An arginine juts from a loop just past a short strand of the target, a BON domain-containing protein from Rhodococcus. Beside that strand runs a helix mixing valines with acidic residues, and the starting antibody Fv reached across both. Every structure and binding effect described here came from computation, not experiment.

Target: MRGVVGVSVTVDADHVEDIDVVGVALAEEGMRIDAVHRTIGIISGSVPASRLAALEAVPGVLAVELEQNVDIRRSGPEPW

Starting Fv: VH: QVQLVQSGAEVKKPGSSVKVSCKASGYTSTYNEINWVRQAPGQGLEWMGWIDLNNGEIYYNPKFKGRVTITADKSTSTAYMELSSLRSEDTAVYYCARLDIYQGMSYWGQGTTVTVSS VL: DIVMTQSPDSLAVSLGERATINCRSSQSLLSSLGIDLLEWYQQKPGQPPKLLIYKASSRFSGVPDRFSGSGSGTDFTLTISSLQAEDVAVYYCFHHSYSQNTFGGGTKVEIK

Here is the predicted structure of the unmutated complex.
Amino acid sequence: MRGVVGVSVTVDADHVEDIDVVGVALAEEGMRIDAVHRTIGIISGSVPASRLAALEAVPGVLAVELEQNVDIRRSGPEPW
Amino acid sequence: QVQLVQSGAEVKKPGSSVKVSCKASGYTSTYNEINWVRQAPGQGLEWMGWIDLNNGEIYYNPKFKGRVTITADKSTSTAYMELSSLRSEDTAVYYCARLDIYQGMSYWGQGTTVTVSS
Amino acid sequence: DIVMTQSPDSLAVSLGERATINCRSSQSLLSSLGIDLLEWYQQKPGQPPKLLIYKASSRFSGVPDRFSGSGSGTDFTLTISSLQAEDVAVYYCFHHSYSQNTFGGGTKVEIK
């Protein structure tokens, strides 16, 4: 909660076919993954801000961007 | 904690359709890929398809192409699998399972028995 | 299509002895990041499957350390180092990708 930020990760062209594996590697670095946008090569979710540099180091990551206007808190009890 | 609760057992005639529901309950904010898996009596597990609940992408096992329709209603946290043109060999237990991209299918529904008989 | 072939179909092992189950994929599962999306599931009669191993060799939370996974690419192994009575089950390997998910045929493990 404290220091958790929404992020959008762009996967480089050489790794788009392995996007699910890039997602696994991001999760290992502490990212909570909310969506894998396979056709445009983007993985979105949240991560402690202290871990942003670690995400950028994952093979296949082209860019890590903070999500503007992202509501990283859920309103109400939604299991999804 | 996340639970997947499926609809009850069904008895169907050949040529009809069945629609099985899978309702998620509990609190979570993790990635959500609902997979449908079936198991005929005395047989192994057979993957039928999945739906990504965040972006609506759907993938089907080609074996079932044309007969399986997977849908979801995010407002009720419920996924559905409909199998049409039922045959006796479609008699099976049907499971939903939530696949975590990092760890795989760690949450499974209790199963729904579908019996197809004339 | 990726086909997952398990061997043997059934296996009888004495209590406390090692059980070894093999899974072979028709195509290499090795990714550009060196990660295999290969899992092992245990299923007891009348129950849904339970996850044991993910990423070929990572043990899921709560799984006893007598279960281990190994292998890469096309050949994968689940090992139960010292079979216990509660390990009698059918074991399945499973591969997942964004467009294709596939189970192996299963291996039934019994006490000899």
């Amino acid at each position: 909660m404290r220091g958790v930020v929404g992020v959008s990760v762009t996967v480089d062209a050489d790794h788009v076919e392995d996007i699910d594996v890039v997602g696994v590697a991001l999760a290992e670095e502490g990212m909570r993954i909310d969506a894998v946008h396979r056709t445009i090569g983007i993985i979105s979710g949240s991560v402690p801000a202290s871990r942003l540099a670690a995400l950028e180091a994952v093979p296949g990551v082209l860019a890590v961007e903070l999500e503007q206007n992202v509501d990283i808190r859920r309103s109400g009890p939604e299991p999804w | 904690q996340v639970q997947l609760v499926q609809s009850g057992a069904e008895v169907k005639k050949p040529g009809s359709s069945v629609k099985v529901s899978c309702k998620a309950s509990g609190y979570t904010s993790t990635y959500n890929e609902i997979n449908w898996v079936r198991q005929a009596p005395g047989q192994g597990l057979e993957w039928m398809g999945w739906i990504d609940l965040n972006n609506g992408e759907i993938y089907y096992n080609p074996k079932f192409k044309g007969r399986v329709t997977i849908t979801a209603d995010k407002s009720t946290s419920t996924a559905y699998m409909e199998l049409s043109s039922l045959r006796s060999e479609d008699t099976a237990v049907y499971y939903c399972a939530r696949l975590d991209i990092y760890q795989g299918m760690s949450y499974w529904g209790q199963g729904t028995t579908v019996t197809v008989s004339s | 299509d990726i086909v997952m072939t398990q061997s043997p179909d059934s296996l009888a092992v004495s209590l406390g002895e090692r059980a070894t189950i093999n899974c072979r994929s028709s195509q290499s599962l090795l990714s550009s990041l060196g990660i295999d999306l290969l899992e092992w599931y245990q299923q007891k009669p009348g129950q849904p499957p339970k996850l044991l191993i993910y990423k070929a060799s990572s043990r899921f939370s709560g799984v006893p350390d007598r279960f281990s996974g190994s292998g890469s690419g096309t050949d994968f192994t689940l090992t139960i180092s010292s079979l216990q009575a509660e390990d009698v089950a059918v074991y399945y390997c499973f591969h997942h990708s964004y467009s294709q998910n596939t189970f192996g045929g299963g291996t039934k493990v019994e006490i000899k």

Numbering is sequential along each chain. The arginine, target R38, began surrounded by heavy Y31, E33, W50, D52 and E57 and light Y98. Light L33, I35 and L37 gathered around V21 on the target helix.

## Mutant 1: a pair of glutamates

The substitutions were heavy S29->E / light Y98->E. The serine had hydrogen-bonded to target R32, while the tyrosine lay against target R38 and bonded to D20 through its own backbone.

The mutant came out behind in the prediction. It had no reliable docked structure, so any explanation is tentative, but extra negative charge near target D20 may have been unwelcome.

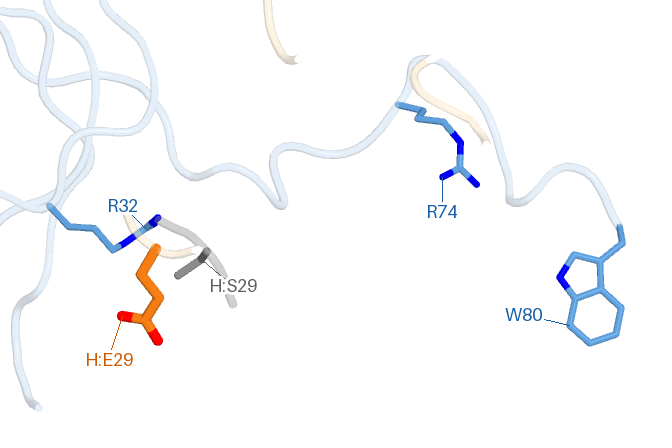
Heavy S29->E with target R32, R74 and W80, showing the old side chain in gray, the new one in orange and the target's residues in blue. These views use one predicted model apiece and draw its polar contacts as dashes; some don't hold up in repeat predictions, and the text doesn't count them.

## Mutant 2: around the arginine

Again from the starting design came heavy T30->S / E33->T / L53->P and light Y98->K. T30 had grazed target R32 and I33, E33 had formed a salt bridge with R38, L53 had no lasting contact, and Y98 met D20 and R38.

Computed binding went up, making this the best design so far. Heavy P53 rested against target W80, heavy T28 gained a backbone hydrogen bond with E78, and light K98 brushed E17 and D18. The salt bridges from heavy positions 33 and 52 to R38 disappeared. The W80 contact and a positive charge near the acidic loop may have compensated, though neither was isolated.

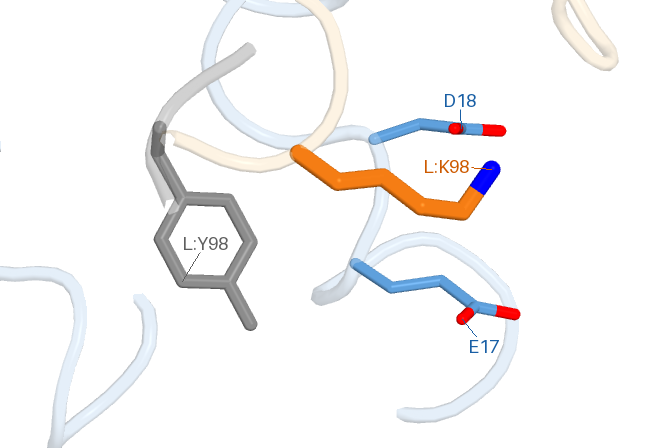
Light Y98->K beside target E17 and D18, with the old binder overlaid on the new pose.

## Mutant 3: longer side chains

This mutant added heavy Y102->R and light I35->M / S99->K. The tyrosine had covered target V24 and E28, the isoleucine sat on V21, and the serine only skimmed D20 and R38.

Predicted binding hardly moved, and mutant 2 stayed in place. Heavy R102 met target A27, light M35 spanned V21 and V24, and light K99 lay along R38. These flexible side chains seem to have traded one set of contacts for a comparable one.

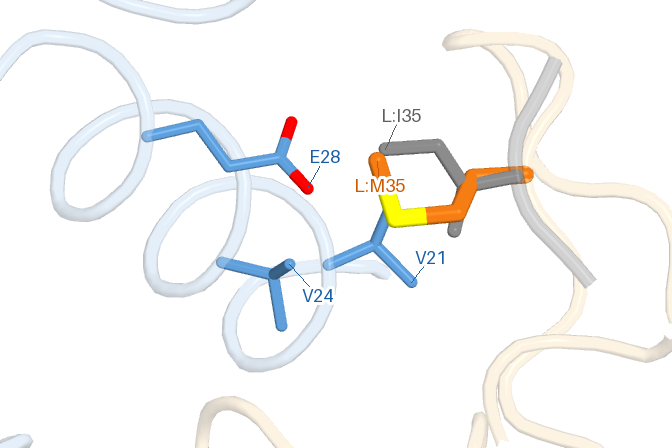
Light I35->M with target V21, V24 and E28.

## Mutant 4: glycine, lysine and leucine

Next came heavy S29->G and light L37->K / S99->L. The serines had made only glancing contacts, the heavy one with target R32 and the light one with D20 and R38. L37 had pressed against V21.

Computed binding fell sharply. Light K37 turned to target D18 for a salt bridge and bonded to the E17 backbone, while light L99 met R38. Heavy T28 and Y31 lost backbone hydrogen bonds to the target. The new charge pair probably could not repay those losses and the missing nonpolar cover on V21.

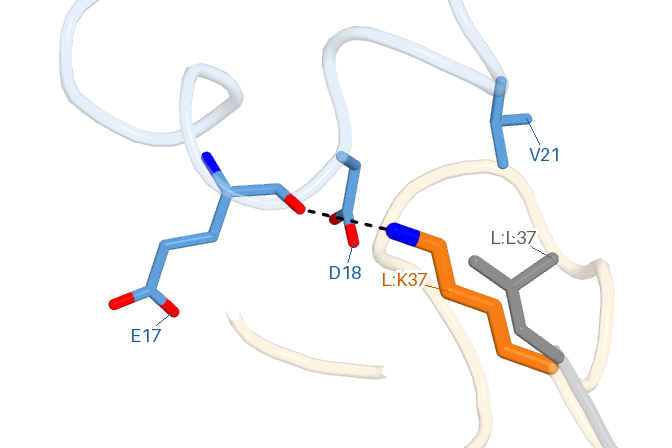
Light L37->K with target E17, D18 and V21, the old binder overlaid on the new pose.

## Mutant 5: three hydroxyl groups

Mutant 2 then received heavy T28->I / Y102->F / S106->D. T28 had bonded backbone to backbone with target E78 and leaned on P79 and W80. Y102 lay on V24 and E28, and S106 made no steady contact.

The set was predicted to improve binding and became the best design so far. Heavy F102 settled among target V24, A27 and I33, a nonpolar patch that plausibly suits a ring without a hydroxyl. Heavy I28 only grazed the target's tail, and D106 stayed clear. Heavy D52 also regained its salt bridge to R38, so the credit cannot go to phenylalanine alone.

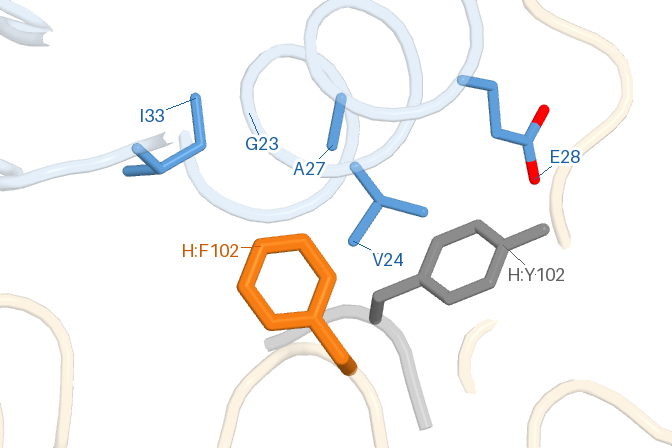
Heavy Y102->F among target G23, V24, A27, E28 and I33.

## Mutant 6: isoleucines to tyrosines

Building on mutant 5, this one carried heavy I28->Y / I101->Y. I28 had brushed target G76, P77 and E78, and I101 had fitted against D20 and V24.

The pair was computed to be strongly unfavorable. Heavy Y28 found target P77, but Y101 kept only D20, and heavy E57 slipped off H37 and T39. The larger rings may have nudged the heavy chain out of position.

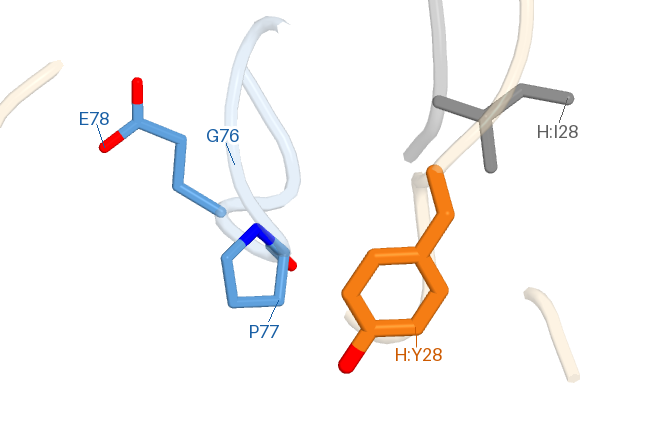
Heavy I28->Y near target G76, P77 and E78, with the old binder overlaid on the new pose.

## Mutant 7: moving aromatic rings

Here the changes were heavy D52->Y / I101->Y / F102->L and light L33->F. D52 had paired with target R38, and the other three had lined the helix, with L33 tucked against V21, V22, A25 and P59.

This mutant came out far behind in the prediction, and no trustworthy pose emerged. Removing a charge partner for R38 while crowding the helix with rings is a plausible cause.

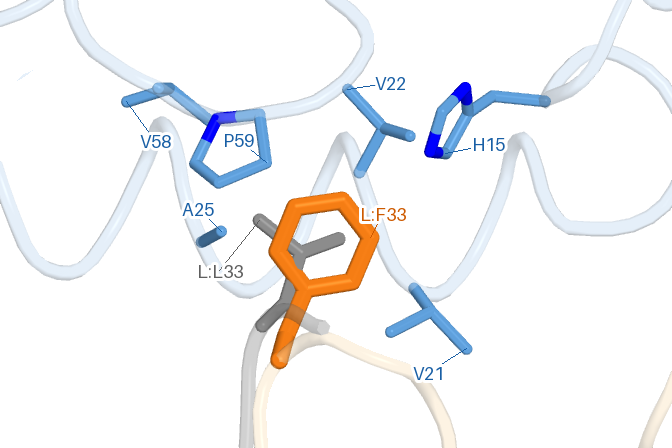
Light L33->F with target H15, V21, V22, A25, V58 and P59.

## Mutant 8: valine and proline

The next pair was heavy E57->V / F102->P. E57 had run along target H37, R38 and T39, hydrogen-bonding to the loop's backbone and the T39 side chain. F102 had occupied the V24, A27 and I33 patch.

Computed binding dropped steeply. Heavy V57 lost touch with the target, and P102 reached only V24. A valine side chain cannot form hydrogen bonds and proline is short, so both sites were probably left underserved.

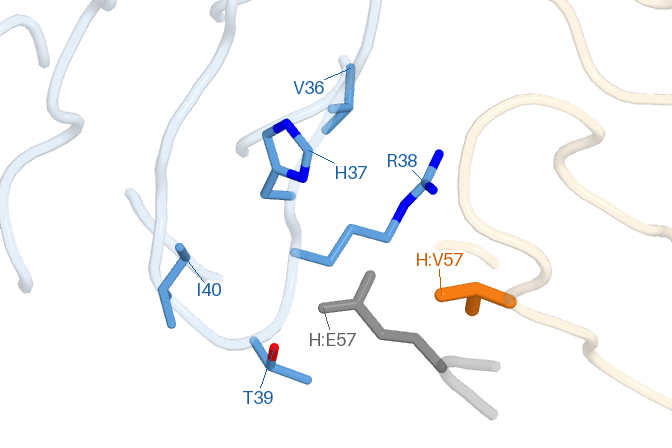
Heavy E57->V beside target V36, H37, R38, T39 and I40.

## Mutant 9: one larger, one smaller

This mutant combined heavy T33->Y / F102->V. The threonine had made faint contact with target R38, and the phenylalanine had covered V24, A27 and I33.

The combination was predicted to impair binding. Heavy Y33 hydrogen-bonded to target D20 and R38, but heavy D52 lost its salt bridge, and V102 only skimmed V24 and A27. The new bonds apparently did not offset a displaced charge pair and an emptier patch.

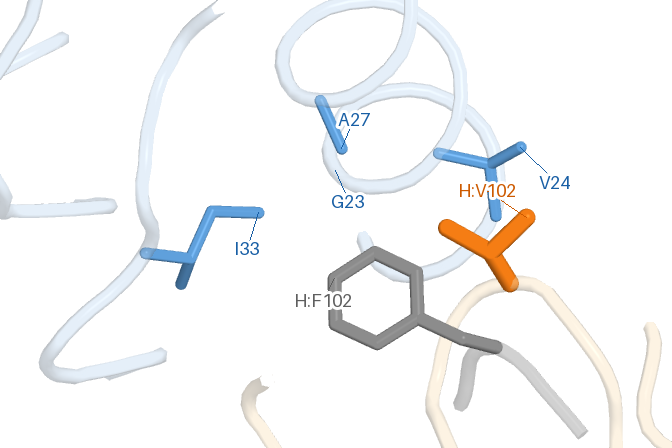
Heavy F102->V with target G23, V24, A27 and I33.

## Mutant 10: basic residues and prolines

The substitutions were heavy Y27->K / Y31->R / D52->P and light L33->P. Y27 had grazed target E78 and P79, while Y31 lay across I33, A35 and V36, its backbone bonded to R38. D52 paired with R38, and L33 sat against the helix.

In the prediction it finished far behind, without a dependable structure. Adding an arginine near target R38 while removing an acid may have caused repulsion, and the prolines could have distorted their loops.

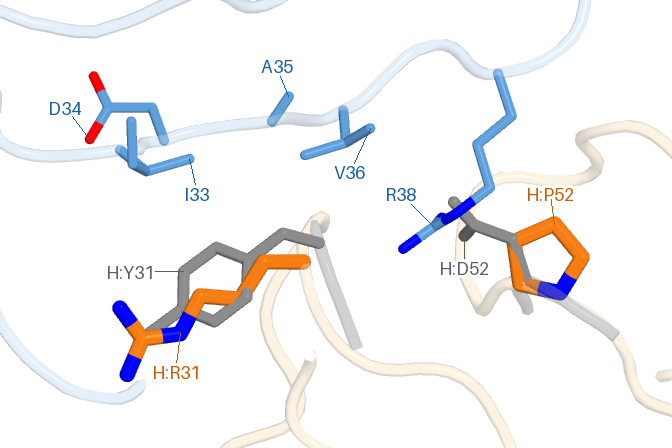
Heavy Y31->R / D52->P overlaid on the earlier pose, with target I33, D34, A35, V36 and R38.

## Mutant 11: strand, loop and helix

Next were heavy S30->M / W50->Y / I101->H and light I35->Y. S30 had brushed the target strand from D34 to V36, and W50 had flanked R38. I101 met D20 and V24, and I35 met V21, V24 and A25.

Computed binding went down heavily, and the complex could not be modelled with confidence. The helix may lack room for rings at both isoleucine positions, though the other substitutions could be responsible.

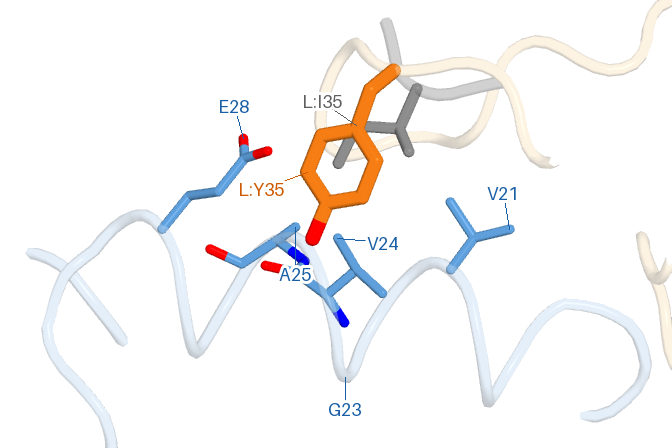
Light I35->Y overlaid on the earlier pose, with target V21, G23, V24, A25 and E28.

## Mutant 12: the first two heavy loops

This one carried heavy Y27->M / I28->V / Y31->L / E57->Q. The first two residues had lightly touched the target's tail, Y31 had spanned the strand, and E57 had gripped H37 through T39.

These changes were computed to be very unfavorable. Heavy M27 and V28 found target W80 and P77, but L31 retained only I33, and Q57 only a hydrogen bond to R38. Thinner coverage of the strand and loop likely outweighed the tail contacts.

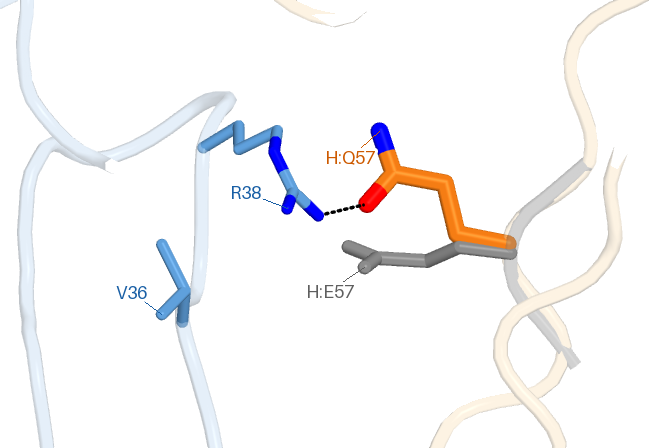
Heavy E57->Q with target V36 and R38, the old binder overlaid on the new pose.

## Mutant 13: charges on the light chain

Mutant 5 next received light S32->D / H96->R. The serine had just reached target H15 and P59, and the histidine had just reached D20.

The mutant came out ahead in the prediction and became the best design so far. Light D32 hydrogen-bonded to target H15, and R96 formed a salt bridge with D20. Light S97 also engaged E17, although K98 gave up its bridge to D18. Both faint contacts had become specific polar pairings, which probably explains the gain.

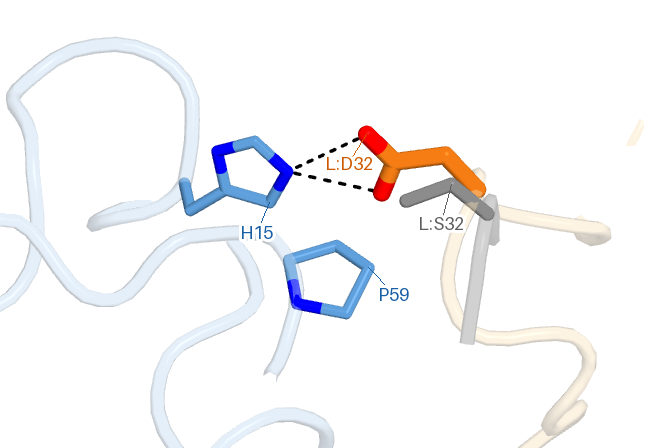
Light S32->D with target H15 and P59.

## Mutant 14: three leucines

On that background came heavy F102->L and light D32->L / K98->L. F102 had covered target V24, A27 and I33, and D32 had bonded to H15. K98 lay along V16, E17 and R38, sharing a backbone hydrogen bond with E17.

Computed binding stayed about level, so mutant 13 was kept. Light L98 preserved the lysine's contacts, suggesting that charge was dispensable there by this stage. Light L32 still touched target H15, and heavy L102 held V24 and A27. New hydrogen bonds from heavy N55 may have balanced the loss of heavy D52's salt bridge.

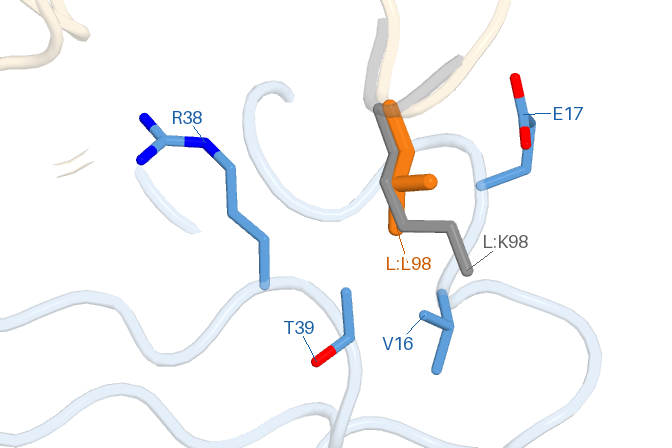
Light K98->L with target V16, E17, R38 and T39.

## Mutant 15: beside a glutamate

The substitutions were light S99->T / Q100->R. Both original residues had hydrogen-bonded to target E17 through their backbones, and S99 also through its side chain.

The prediction was essentially unchanged, and neither was carried forward. Light T99 kept the serine's bonds and added some contact with E17, while R100 kept the backbone bond without forming a salt bridge. Backbone interactions probably mattered more here than side-chain identity.

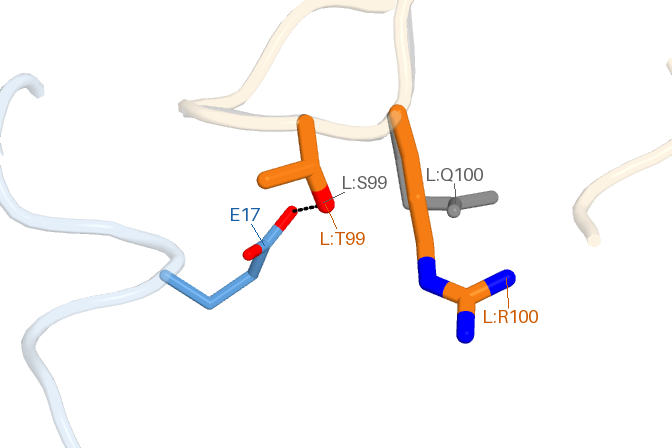
Light S99->T / Q100->R beside target E17.

## What this target wants

The best design overall was mutant 13, with a confidently modelled interface and predicted binding far better than the start. It carried heavy T28->I / T30->S / E33->T / L53->P / Y102->F / S106->D and light S32->D / H96->R / Y98->K.

Final Fv: VH: QVQLVQSGAEVKKPGSSVKVSCKASGYISSYNTINWVRQAPGQGLEWMGWIDPNNGEIYYNPKFKGRVTITADKSTSTAYMELSSLRSEDTAVYYCARLDIFQGMDYWGQGTTVTVSS VL: DIVMTQSPDSLAVSLGERATINCRSSQSLLSDLGIDLLEWYQQKPGQPPKLLIYKASSRFSGVPDRFSGSGSGTDFTLTISSLQAEDVAVYYCFHRSKSQNTFGGGTKVEIK

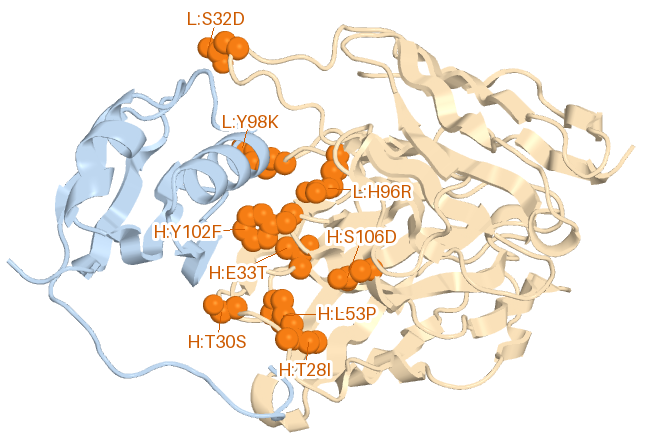
The final complex, with the target in pale blue, the binder in pale orange and side chains that differ from the start as orange spheres.

Because substitutions came in groups, each position's role remains an inference. Around target R38, the predictions favor heavy W50 for packing, D52 for a salt bridge and E57 for hydrogen bonds along the loop, with heavy Y31 on the neighboring strand. Against the helix they favor aliphatic residues at light 33, 35 and 37 and heavy 101, plus a sizeable nonpolar side chain such as phenylalanine at heavy 102.

At the edges, the predictions favor light R96 opposite target D20, the backbone of light 98 to 100 along E17, and nonpolar heavy I28 and P53 against W80. Light 32 and 98 appeared more forgiving, as both accepted leucine.

The changes to avoid are those that accompanied predicted losses: rings at heavy 101 or light 33 and 35, lysine at light 37, valine or proline at heavy 102, and replacement of heavy Y31, W50, D52 or E57.